# Mutating an antibody Fv against a Paenibacillus glutaredoxin

Target, a glutaredoxin from Paenibacillus (possibly a single domain of it): MTDERVNEVSKRIEIFTDSGRFGDQFTERVKGAACPRCVITVYDAHQPEALETMRAKAEAYGVTILPSVAVDGHLVDMDSLQQGTIRKGLNPC

Starting antibody Fv: VH: EVQLVQSGAEVKKPGSSVKVSCKASGYSLTSHNIHWVRQAPGQGLEWIGEIFPALDFAKYNQKFKDRATLTVDKSTSTAYMELSSLRSEDTAVYYCARLVHLGFVPLMDVWGQGTLVTVSS VL: DIQMTQSPSSVSASVGDRVTITCKASQSIRNYLAWYQQKPGKSPKLLIYKASSLQSGVPSRFSDSGSGTDFTLTISSLQPEDFATYFCQQLYTSPLTFGGGTKVEIK

The two are predicted to dock like this:
């Protein structure tokens, strides 16, 4: 990033999903809304090897609904992710 | 009280279409997938498809892909299932159901009351 | 597509009897299985199964077991209100599929 965005702050984005139900559509929408410097982690209930870590993070953040997104450890309101507004729920990096 | 309330019974002629509504209350419609399932008289349950209202993204059982359309109207908290080119074997009770994850296991916890669609000449 | 084979298709039993229903998946579905009770003229009702105590909205006489491909629903002491048809469902991969059902009739 050598252009116009010199003061952007990277964010830690954590996605909680189930690819058996949601495929990649939700995850790709979140990734498309994130800036290049954001660090993105995906926790997928459909992937057994990630499940213990996913449960620990979900408990810490109070995740009760899939899919969910946390930005710097804080859940984004799912209503703000409605139809074409997912970028508003993710502050640009 | 989470509730899903469906539109009333319909009688249709072969070749026509039906659009069944499913109004959600007691929760935000965009929080959960809505699934559509049907049950022919005296028979088991058959999955039609699901819609993720937050992205208006639908997945279909291949059997219904060319004839079924799932939509949502977020302003009225209502999901819709439209089935076209109706045949007599489409006579069934049509249900909507909400999917939740409990301990990260997906489950259909709340069902609509069902909508009988009868297709006859 | 994952086929769900449910047995028996029907059972007649007396109040107080133990009833066991099995559901077999044609491939592993891990633990992504749900059981439903359906009474005549009504929509299916999710049976919530908890290995832990106290949080069940489902009577304690209902229990389930299994993972992978072989699953069992048990009613330990059949009650008059348990007359119904029971279905299993896999929720692992699309299309979501149901067992053929088990009709439980009380003698």
């Amino acid at each position: 990033m050598t252009d116009e965005r010199v003061n952007e702050v990277s964010k830690r984005i954590e996605i909680f999903t189930d690819s058996g139900r949601f495929g990649d559509q939700f995850t790709e929408r979140v990734k498309g809304a994130a800036c290049p410097r954001c660090v993105i982690t995906v926790y997928d209930a459909h992937q057994p090897e990630a499940l213990e870590t996913m449960r620990a993070k979900a408990e810490a953040y109070g995740v009760t609904i899939l899919p969910s997104v946390a930005v710097d450890g804080h859940l984004v309101d799912m209503d703000s992710l409605q139809q074409g507004t997912i970028r508003k729920g993710l502050n640009p990096c | 009280e989470v509730q899903l309330v469906q539109s009333g019974a319909e009688v249709k002629k072969p070749g026509s279409s039906v659009k069944v509504s499913c109004k959600a209350s007691g929760y935000s419609l965009t929080s959960h997938n809505i699934h559509w399932v049907r049950q022919a008289p005296g028979q088991g349950l058959e999955w039609i498809g699901e819609i993720f209202p937050a992205l208006d993204f639908a997945k279909y059982n291949q059997k219904f892909k060319d004839r079924a359309t799932l939509t949502v109207d977020k302003s009225t908290s209502t999901a819709y299932m439209e089935l076209s080119s109706l045949r007599s074997e489409d006579t069934a009770v049509y249900y909507c159901a909400r999917l939740v994850h409990l301990g990260f296991v997906p489950l259909m916890d709340v069902w609509g009351q069902g909508t009988l669609v009868t297709v006859s000449s | 597509d994952i086929q769900m084979t449910q047995s028996p298709s029907s059972v007649s039993a007396s109040v107080g009897d133990r009833v066991t229903i099995t559901c077999k998946a044609s491939q592993s579905i891990r633990n992504y299985l749900a059981w439903y009770q359906q009474k005549p003229g009504k929509s299916p009702k999710l049976l919530i199964y908890k290995a832990s105590s106290l949080q069940s909205g489902v009577p304690s006489r209902f229990s389930d077991s299994g993972s992978g491909t072989d699953f069992t629903l048990t009613i330990s002491s059949l009650q008059p209100e348990d007359f119904a048809t029971y279905f299993c469902q896999q929720l692992y991969t699309s299309p979501l599929t149901f067992g053929g059902g088990t009709k439980v009739e009380i003698k």

Binder residues are marked HC (heavy chain) or LC (light chain), and numbering runs sequentially along each chain shown. Every structure and binding outcome here was computed, and none was tested by experiment.

The site combined charged residues with hydrophobic surface. In the starting model, target R21 formed a salt bridge with HC E50, hydrogen-bonded to LC S94 and the backbone of LC L91, and lay against HC L99 and LC L96. CDR-H2 covered target F22, F26 and P67, while CDR-H1 met target I65 and D79. In CDR-H3, HC H101 hydrogen-bonded to target D18, and HC F104 rested on the helix carrying target M54, R55 and A58. The light chain also reached target A45 and H46.

Each variant was made from, and compared with, the reference, meaning the best design up to that point.

## Variant 1: HC L55I

The CDR-H2 mutation HC L55I left predicted binding essentially unchanged. Leucine had rested against target F26 and R29, whereas isoleucine kept F26 and met target L81 instead. These equally sized aliphatic side chains apparently offered comparable packing. The starting design remained the reference.

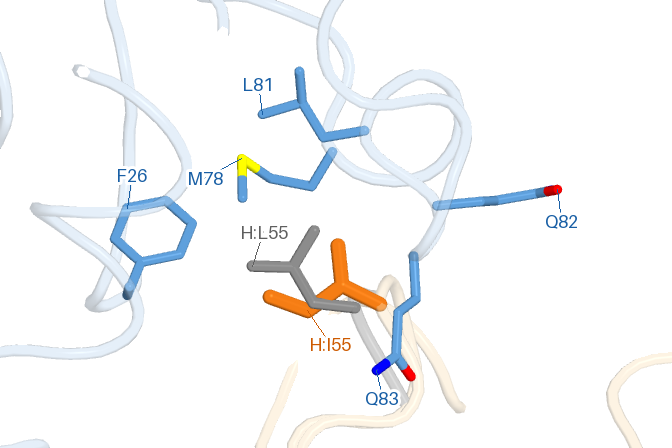
HC L55I near target F26, M78, L81, Q82 and Q83, with the old binder laid onto the new pose, the old side chain gray, the new one orange and target residues blue. Throughout, dashed lines are the polar contacts of just the one model drawn; only those that persist from model to model count as bonds in the text.

## Variant 2: HC E50Y

With HC E50Y in CDR-H2, predicted affinity decreased sharply. Glutamate had formed the salt bridge with target R21, and the variant could not be placed reliably on the target. A bulky, neutral ring probably deprived the arginine of its countercharge and may also have crowded it. Glutamate was retained.

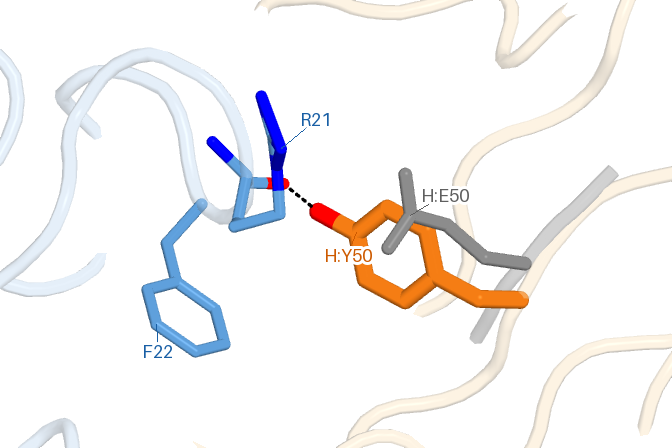
HC E50Y beside target R21 and F22.

## Variant 3: HC S31T and HC N33G

Combining HC S31T and HC N33G in CDR-H1 gave a poorer predicted binder. HC S31 had lain against target I65, and HC N33 had grazed target R21 and F22. No dependable model of the new complex emerged. Threonine adds a branch and glycine loosens the backbone, so either could have disturbed the loop. Neither was kept.

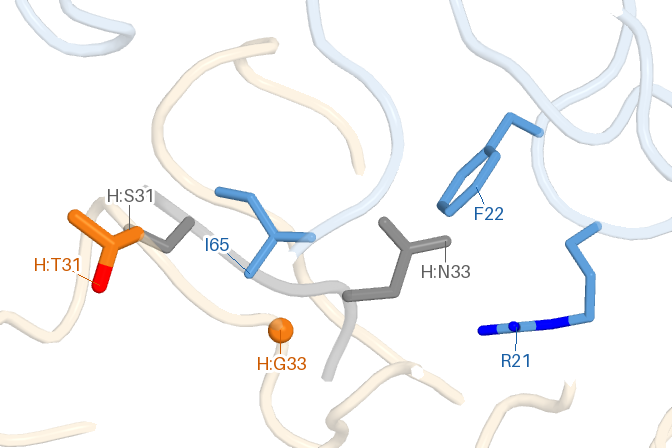
HC S31T and HC N33G with target R21, F22 and I65.

## Variant 4: LC S94Y

LC S94Y, in CDR-L3, was predicted to impair binding severely. The small serine had hydrogen-bonded to target R21, but with tyrosine the binding geometry was uncertain. Tyrosine carries its hydroxyl much farther from the backbone, and its ring may not have fitted around the arginine. Serine stayed.

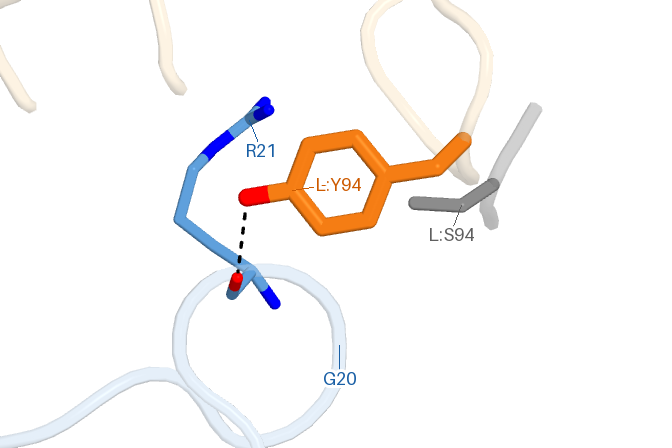
LC S94Y next to target G20 and R21.

## Variant 5: HC P106W and LC Y92E

Predicted binding was greatly reduced by HC P106W in CDR-H3 together with LC Y92E in CDR-L3. The proline had skimmed target D18 and R21, and the tyrosine had leaned on target H46. The variant's own contacts could not be assigned with confidence. Replacing a rigid proline with a large indole could have distorted CDR-H3, while glutamate gave up an aromatic surface. The effects could not be separated, and both mutations were dropped.

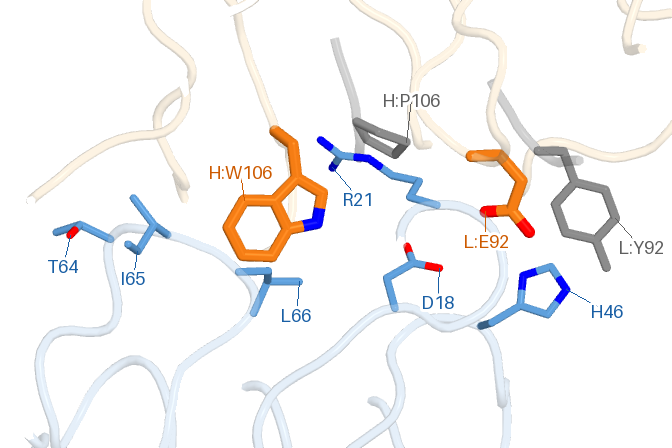
LC Y92E and HC P106W among target D18, R21, H46, T64, I65 and L66.

## Variant 6: HC S28T

Predicted affinity decreased with HC S28T in CDR-H1. Serine had made only glancing contact with target D79, and threonine made no lasting contact with the target. So small a difference did not clearly explain the result. The reference kept its serine.

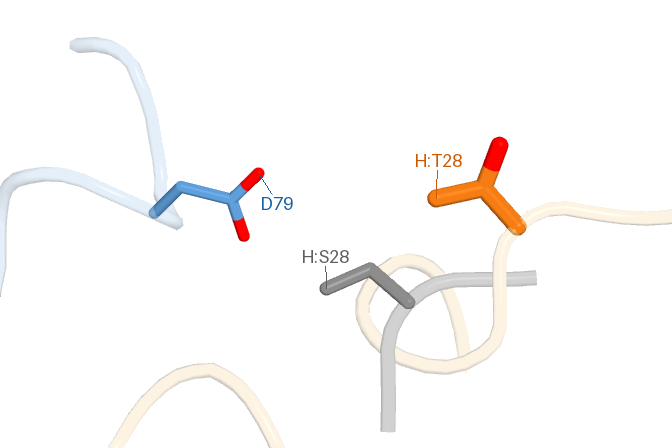
HC S28T near target D79.

## Variant 7: HC F52Y and HC H101R

The variant carrying HC F52Y in CDR-H2 and HC H101R in CDR-H3 was a much poorer predicted binder. Phenylalanine had covered target F22 and P67. Histidine had hydrogen-bonded to target D18 and nestled against target F22 and L66. With no trustworthy arrangement for the new complex, this variant alone could not show whether the added hydroxyl or the longer, charged arginine was responsible. The pair was set aside.

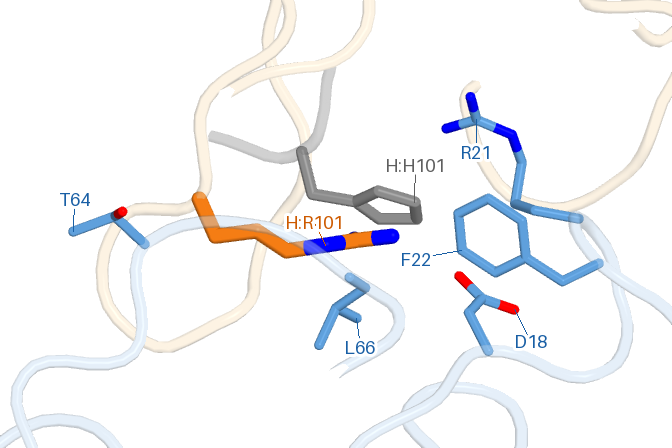
HC H101R with target D18, R21, F22, T64 and L66.

## Variant 8: LC Y92H

LC Y92H reduced predicted binding. Tyrosine had packed against target H46, whereas histidine only brushed target G20, R21 and H46. The smaller, more polar ring seemed to cover this patch less well, and a new contact between HC H101 and target I65 evidently did not compensate. Tyrosine was retained.

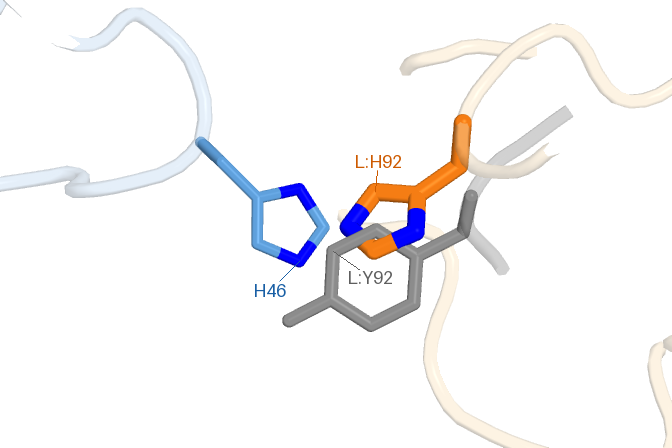
LC Y92H beside target H46.

## Variant 9: HC F52Y and HC A58I

Predicted affinity increased when HC F52Y was paired with HC A58I, both in CDR-H2. Tyrosine preserved the ring's packing against target F22 and P67 and added a hydrogen bond to the backbone of target L66. HC position 58 made no persistent target contact as either alanine or isoleucine.

Nearby, HC L55 reached target P67, and HC F57 moved from target Q25 to F22. Hydrogen bonds from HC T30 to target D79 and from HC K59 to the backbone of target R21 disappeared, and LC K50 approached the similarly charged target R55. The tyrosine's new bond was a plausible benefit, but an indirect effect of isoleucine on the loop could not be excluded. Both mutations were carried into the new reference.

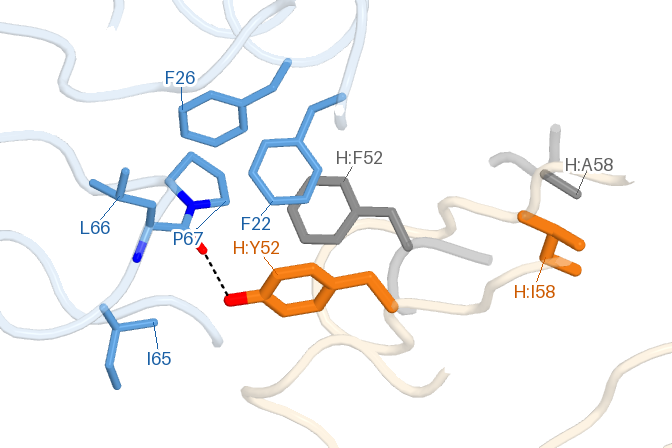
HC F52Y and HC A58I with target F22, F26, I65, L66 and P67.

## Variant 10: HC G103Q

Predicted binding was about the same after HC G103Q in CDR-H3. The glycine backbone had hydrogen-bonded to target R55, which glutamine touched only lightly. Meanwhile HC H32 gained contact with target I65, perhaps offsetting the loss. The mutation was not adopted.

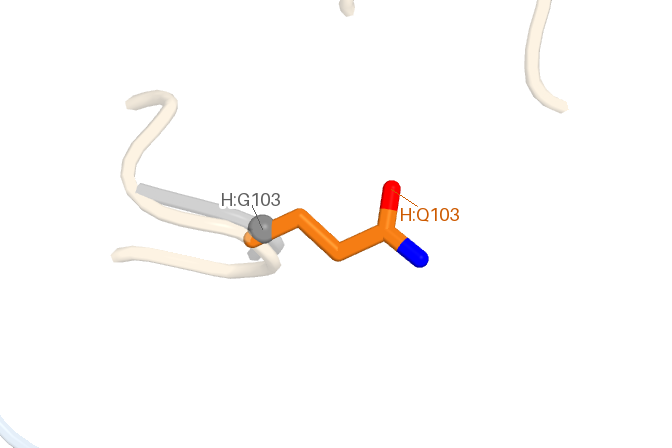
HC G103Q, with no target residue near enough to be drawn.

## Variant 11: HC F104L

HC F104L, in CDR-H3, produced a better predicted binder. Leucine kept the phenylalanine's contacts with target M54, R55 and A58 but no longer reached target L66. Elsewhere, HC S28, HC T30 and the backbone of HC S31 gained hydrogen bonds to target D79. HC Y52 lost its contact with target F22 and its bond to the target L66 backbone, and HC H101 lost its bond to target D18.

The smaller hydrophobic side chain may have let the Fv settle differently, bringing CDR-H1 onto the aspartate. A mutation can thus alter contacts well beyond its own loop. This variant became the reference.

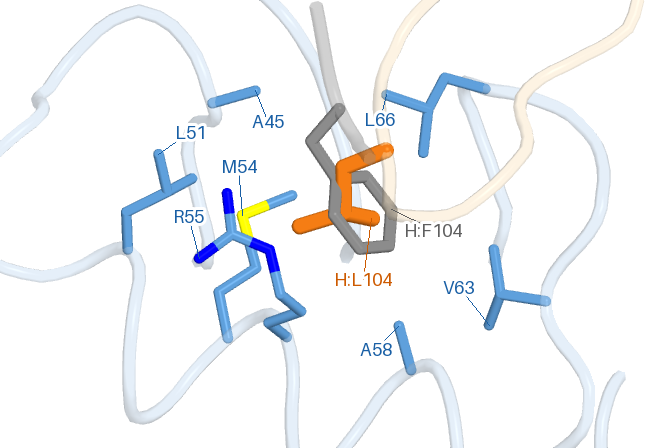
HC F104L among target A45, L51, M54, R55, A58, V63 and L66.

## Variant 12: HC H101R

On its own, HC H101R was predicted to impair binding greatly. In the reference, histidine lay against target I65 and L66, hydrogen-bonded to the L66 backbone, and paired backbone to backbone with target T64. Arginine kept the T64 bond and L66 packing and gained a salt bridge with target D18. However, it lost the I65 contact and the L66 bond, and it brought positive charge close to target R21.

Poorer fit and repulsion probably outweighed the salt bridge, which suggested that arginine had also harmed variant 7. Histidine stayed.

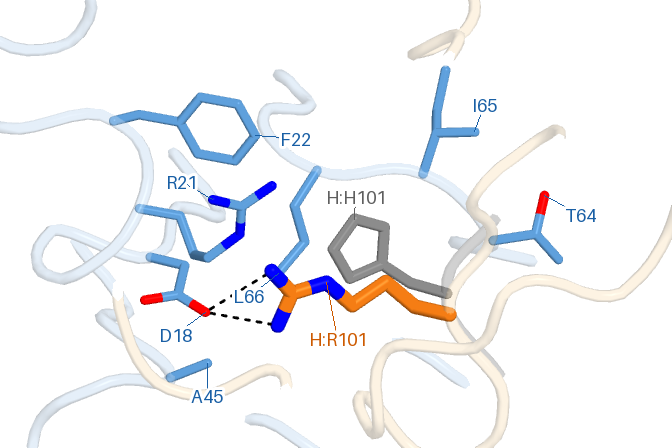
HC H101R surrounded by target D18, R21, F22, A45, T64, I65 and L66.

## Variant 13: HC L55Y

A large decrease in predicted affinity followed HC L55Y. Leucine had fitted against target F22, F26 and P67, but tyrosine retained only F26, and the backbone bond from HC S31 to target D79 was lost. New contacts from HC L99 and HC H101 to target R21, and from LC Y32 to target A45, did not make up the difference. Given the earlier tolerance of isoleucine, this patch appeared to suit a compact aliphatic group better than a long, polar-tipped ring. Leucine was kept.

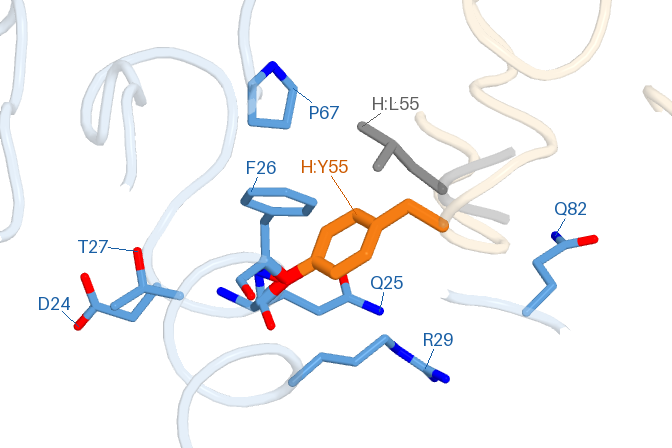
HC L55Y with target D24, Q25, F26, T27, R29, P67 and Q82.

## Variant 14: HC T30K and HC F57D

Together, HC T30K in CDR-H1 and HC F57D in CDR-H2 reduced predicted binding. Lysine replaced the threonine's hydrogen bond to target D79 with a salt bridge. Aspartate found no stable partner where phenylalanine had covered target F22. HC Y52 regained target F22 and HC K59 bonded to the target R21 backbone again, while HC H101 slipped off target I65. Lost hydrophobic packing may have outweighed the new charge pair, but neither mutation was examined alone. Both were discarded.

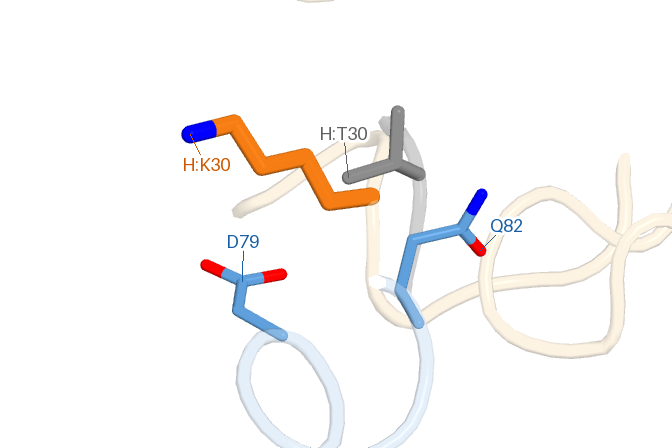
HC T30K near target D79 and Q82.

## Variant 15: HC V100A and HC H101R

The adjacent CDR-H3 mutations HC V100A and HC H101R gave a far poorer predicted binder. Alanine lost the valine's faint contact with target T64. Arginine lay against target T64 and I65 without the histidine's hydrogen bonds to that loop. CDR-H1 also lost contacts with target D79 and I65, although HC Y52, HC L55 and LC R30 gained packing against target I65, L81 and P48, respectively. The result matched the other arginine variants, leaving the alanine's share unknown. The reference was retained.

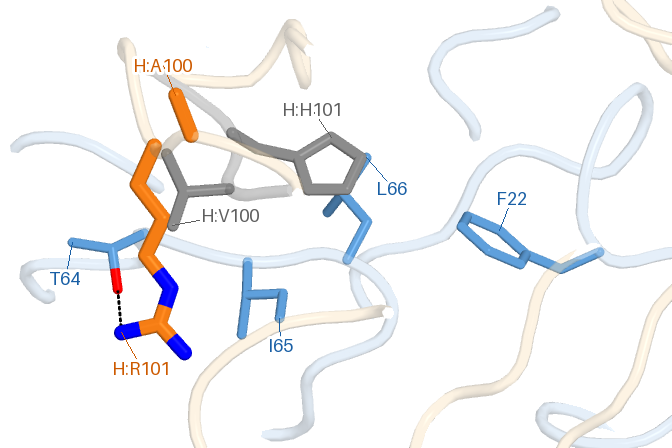
HC H101R and HC V100A with target F22, T64, I65 and L66.

## Variant 16: LC Y32F

LC Y32F, in CDR-L1, was predicted to impair binding. Both rings made only marginal contact with target D18 and A45, and the variant even gained contacts elsewhere, with target G20, R21 and P48. The tyrosine had hydrogen-bonded to the target A45 backbone in the starting model, so its hydroxyl may have mattered, but the immediate contacts did not explain the loss. The mutation was not kept.

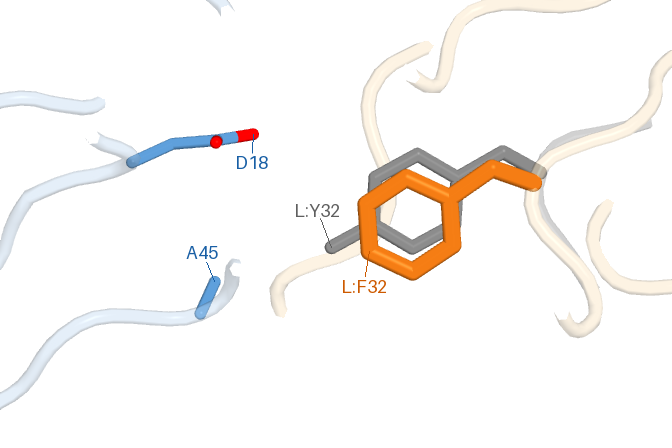
LC Y32F beside target D18 and A45.

## The final design: HC F52Y, HC A58I and HC F104L

Variant 11 was the best design overall: VH: EVQLVQSGAEVKKPGSSVKVSCKASGYSLTSHNIHWVRQAPGQGLEWIGEIYPALDFIKYNQKFKDRATLTVDKSTSTAYMELSSLRSEDTAVYYCARLVHLGLVPLMDVWGQGTLVTVSS VL: DIQMTQSPSSVSASVGDRVTITCKASQSIRNYLAWYQQKPGKSPKLLIYKASSLQSGVPSRFSDSGSGTDFTLTISSLQPEDFATYFCQQLYTSPLTFGGGTKVEIK

It was a far better predicted binder than the starting Fv, although confidence in its modelled interface was only moderate.

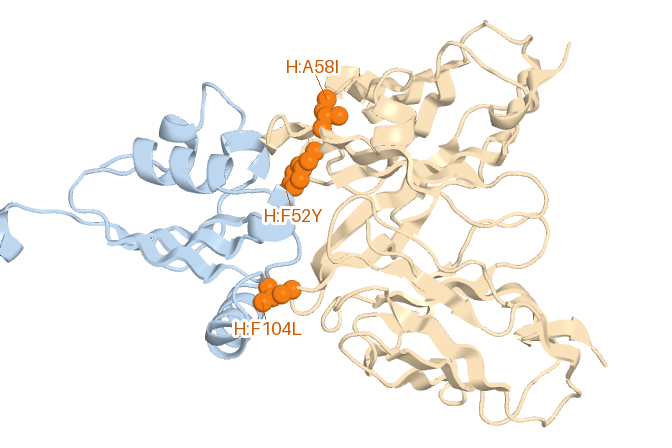
The whole final complex, with the target pale blue, the binder pale orange and the side chains changed by HC F52Y, HC A58I and HC F104L as orange spheres.

## What the target wanted from a binder

Around target R21, the predictions favored an acidic partner at HC E50 and a small polar residue at LC S94. Over target F22, F26 and P67, they favored aromatic HC Y52 and HC F57 beside leucine or a similar aliphatic residue at HC position 55. The gain with HC Y52 was seen only in company with HC I58. On the helix bearing target M54, R55 and A58, leucine was preferred to phenylalanine at HC position 104.

The favored model also held HC H101 against the target loop from T64 to L66, and offered target D79 hydrogen bonds from small polar residues at HC positions 28 and 30 and from the HC S31 backbone. Near target A45 and H46, tyrosine was preferred at LC positions 32 and 92.

The predictions argued most strongly against tyrosine at HC position 50, HC position 55 or LC position 94, against arginine at HC position 101, and against HC P106W combined with LC Y92E. Neither variant in which a mutated residue formed a new salt bridge improved predicted binding, suggesting that added charge was no substitute for a close fit at this site.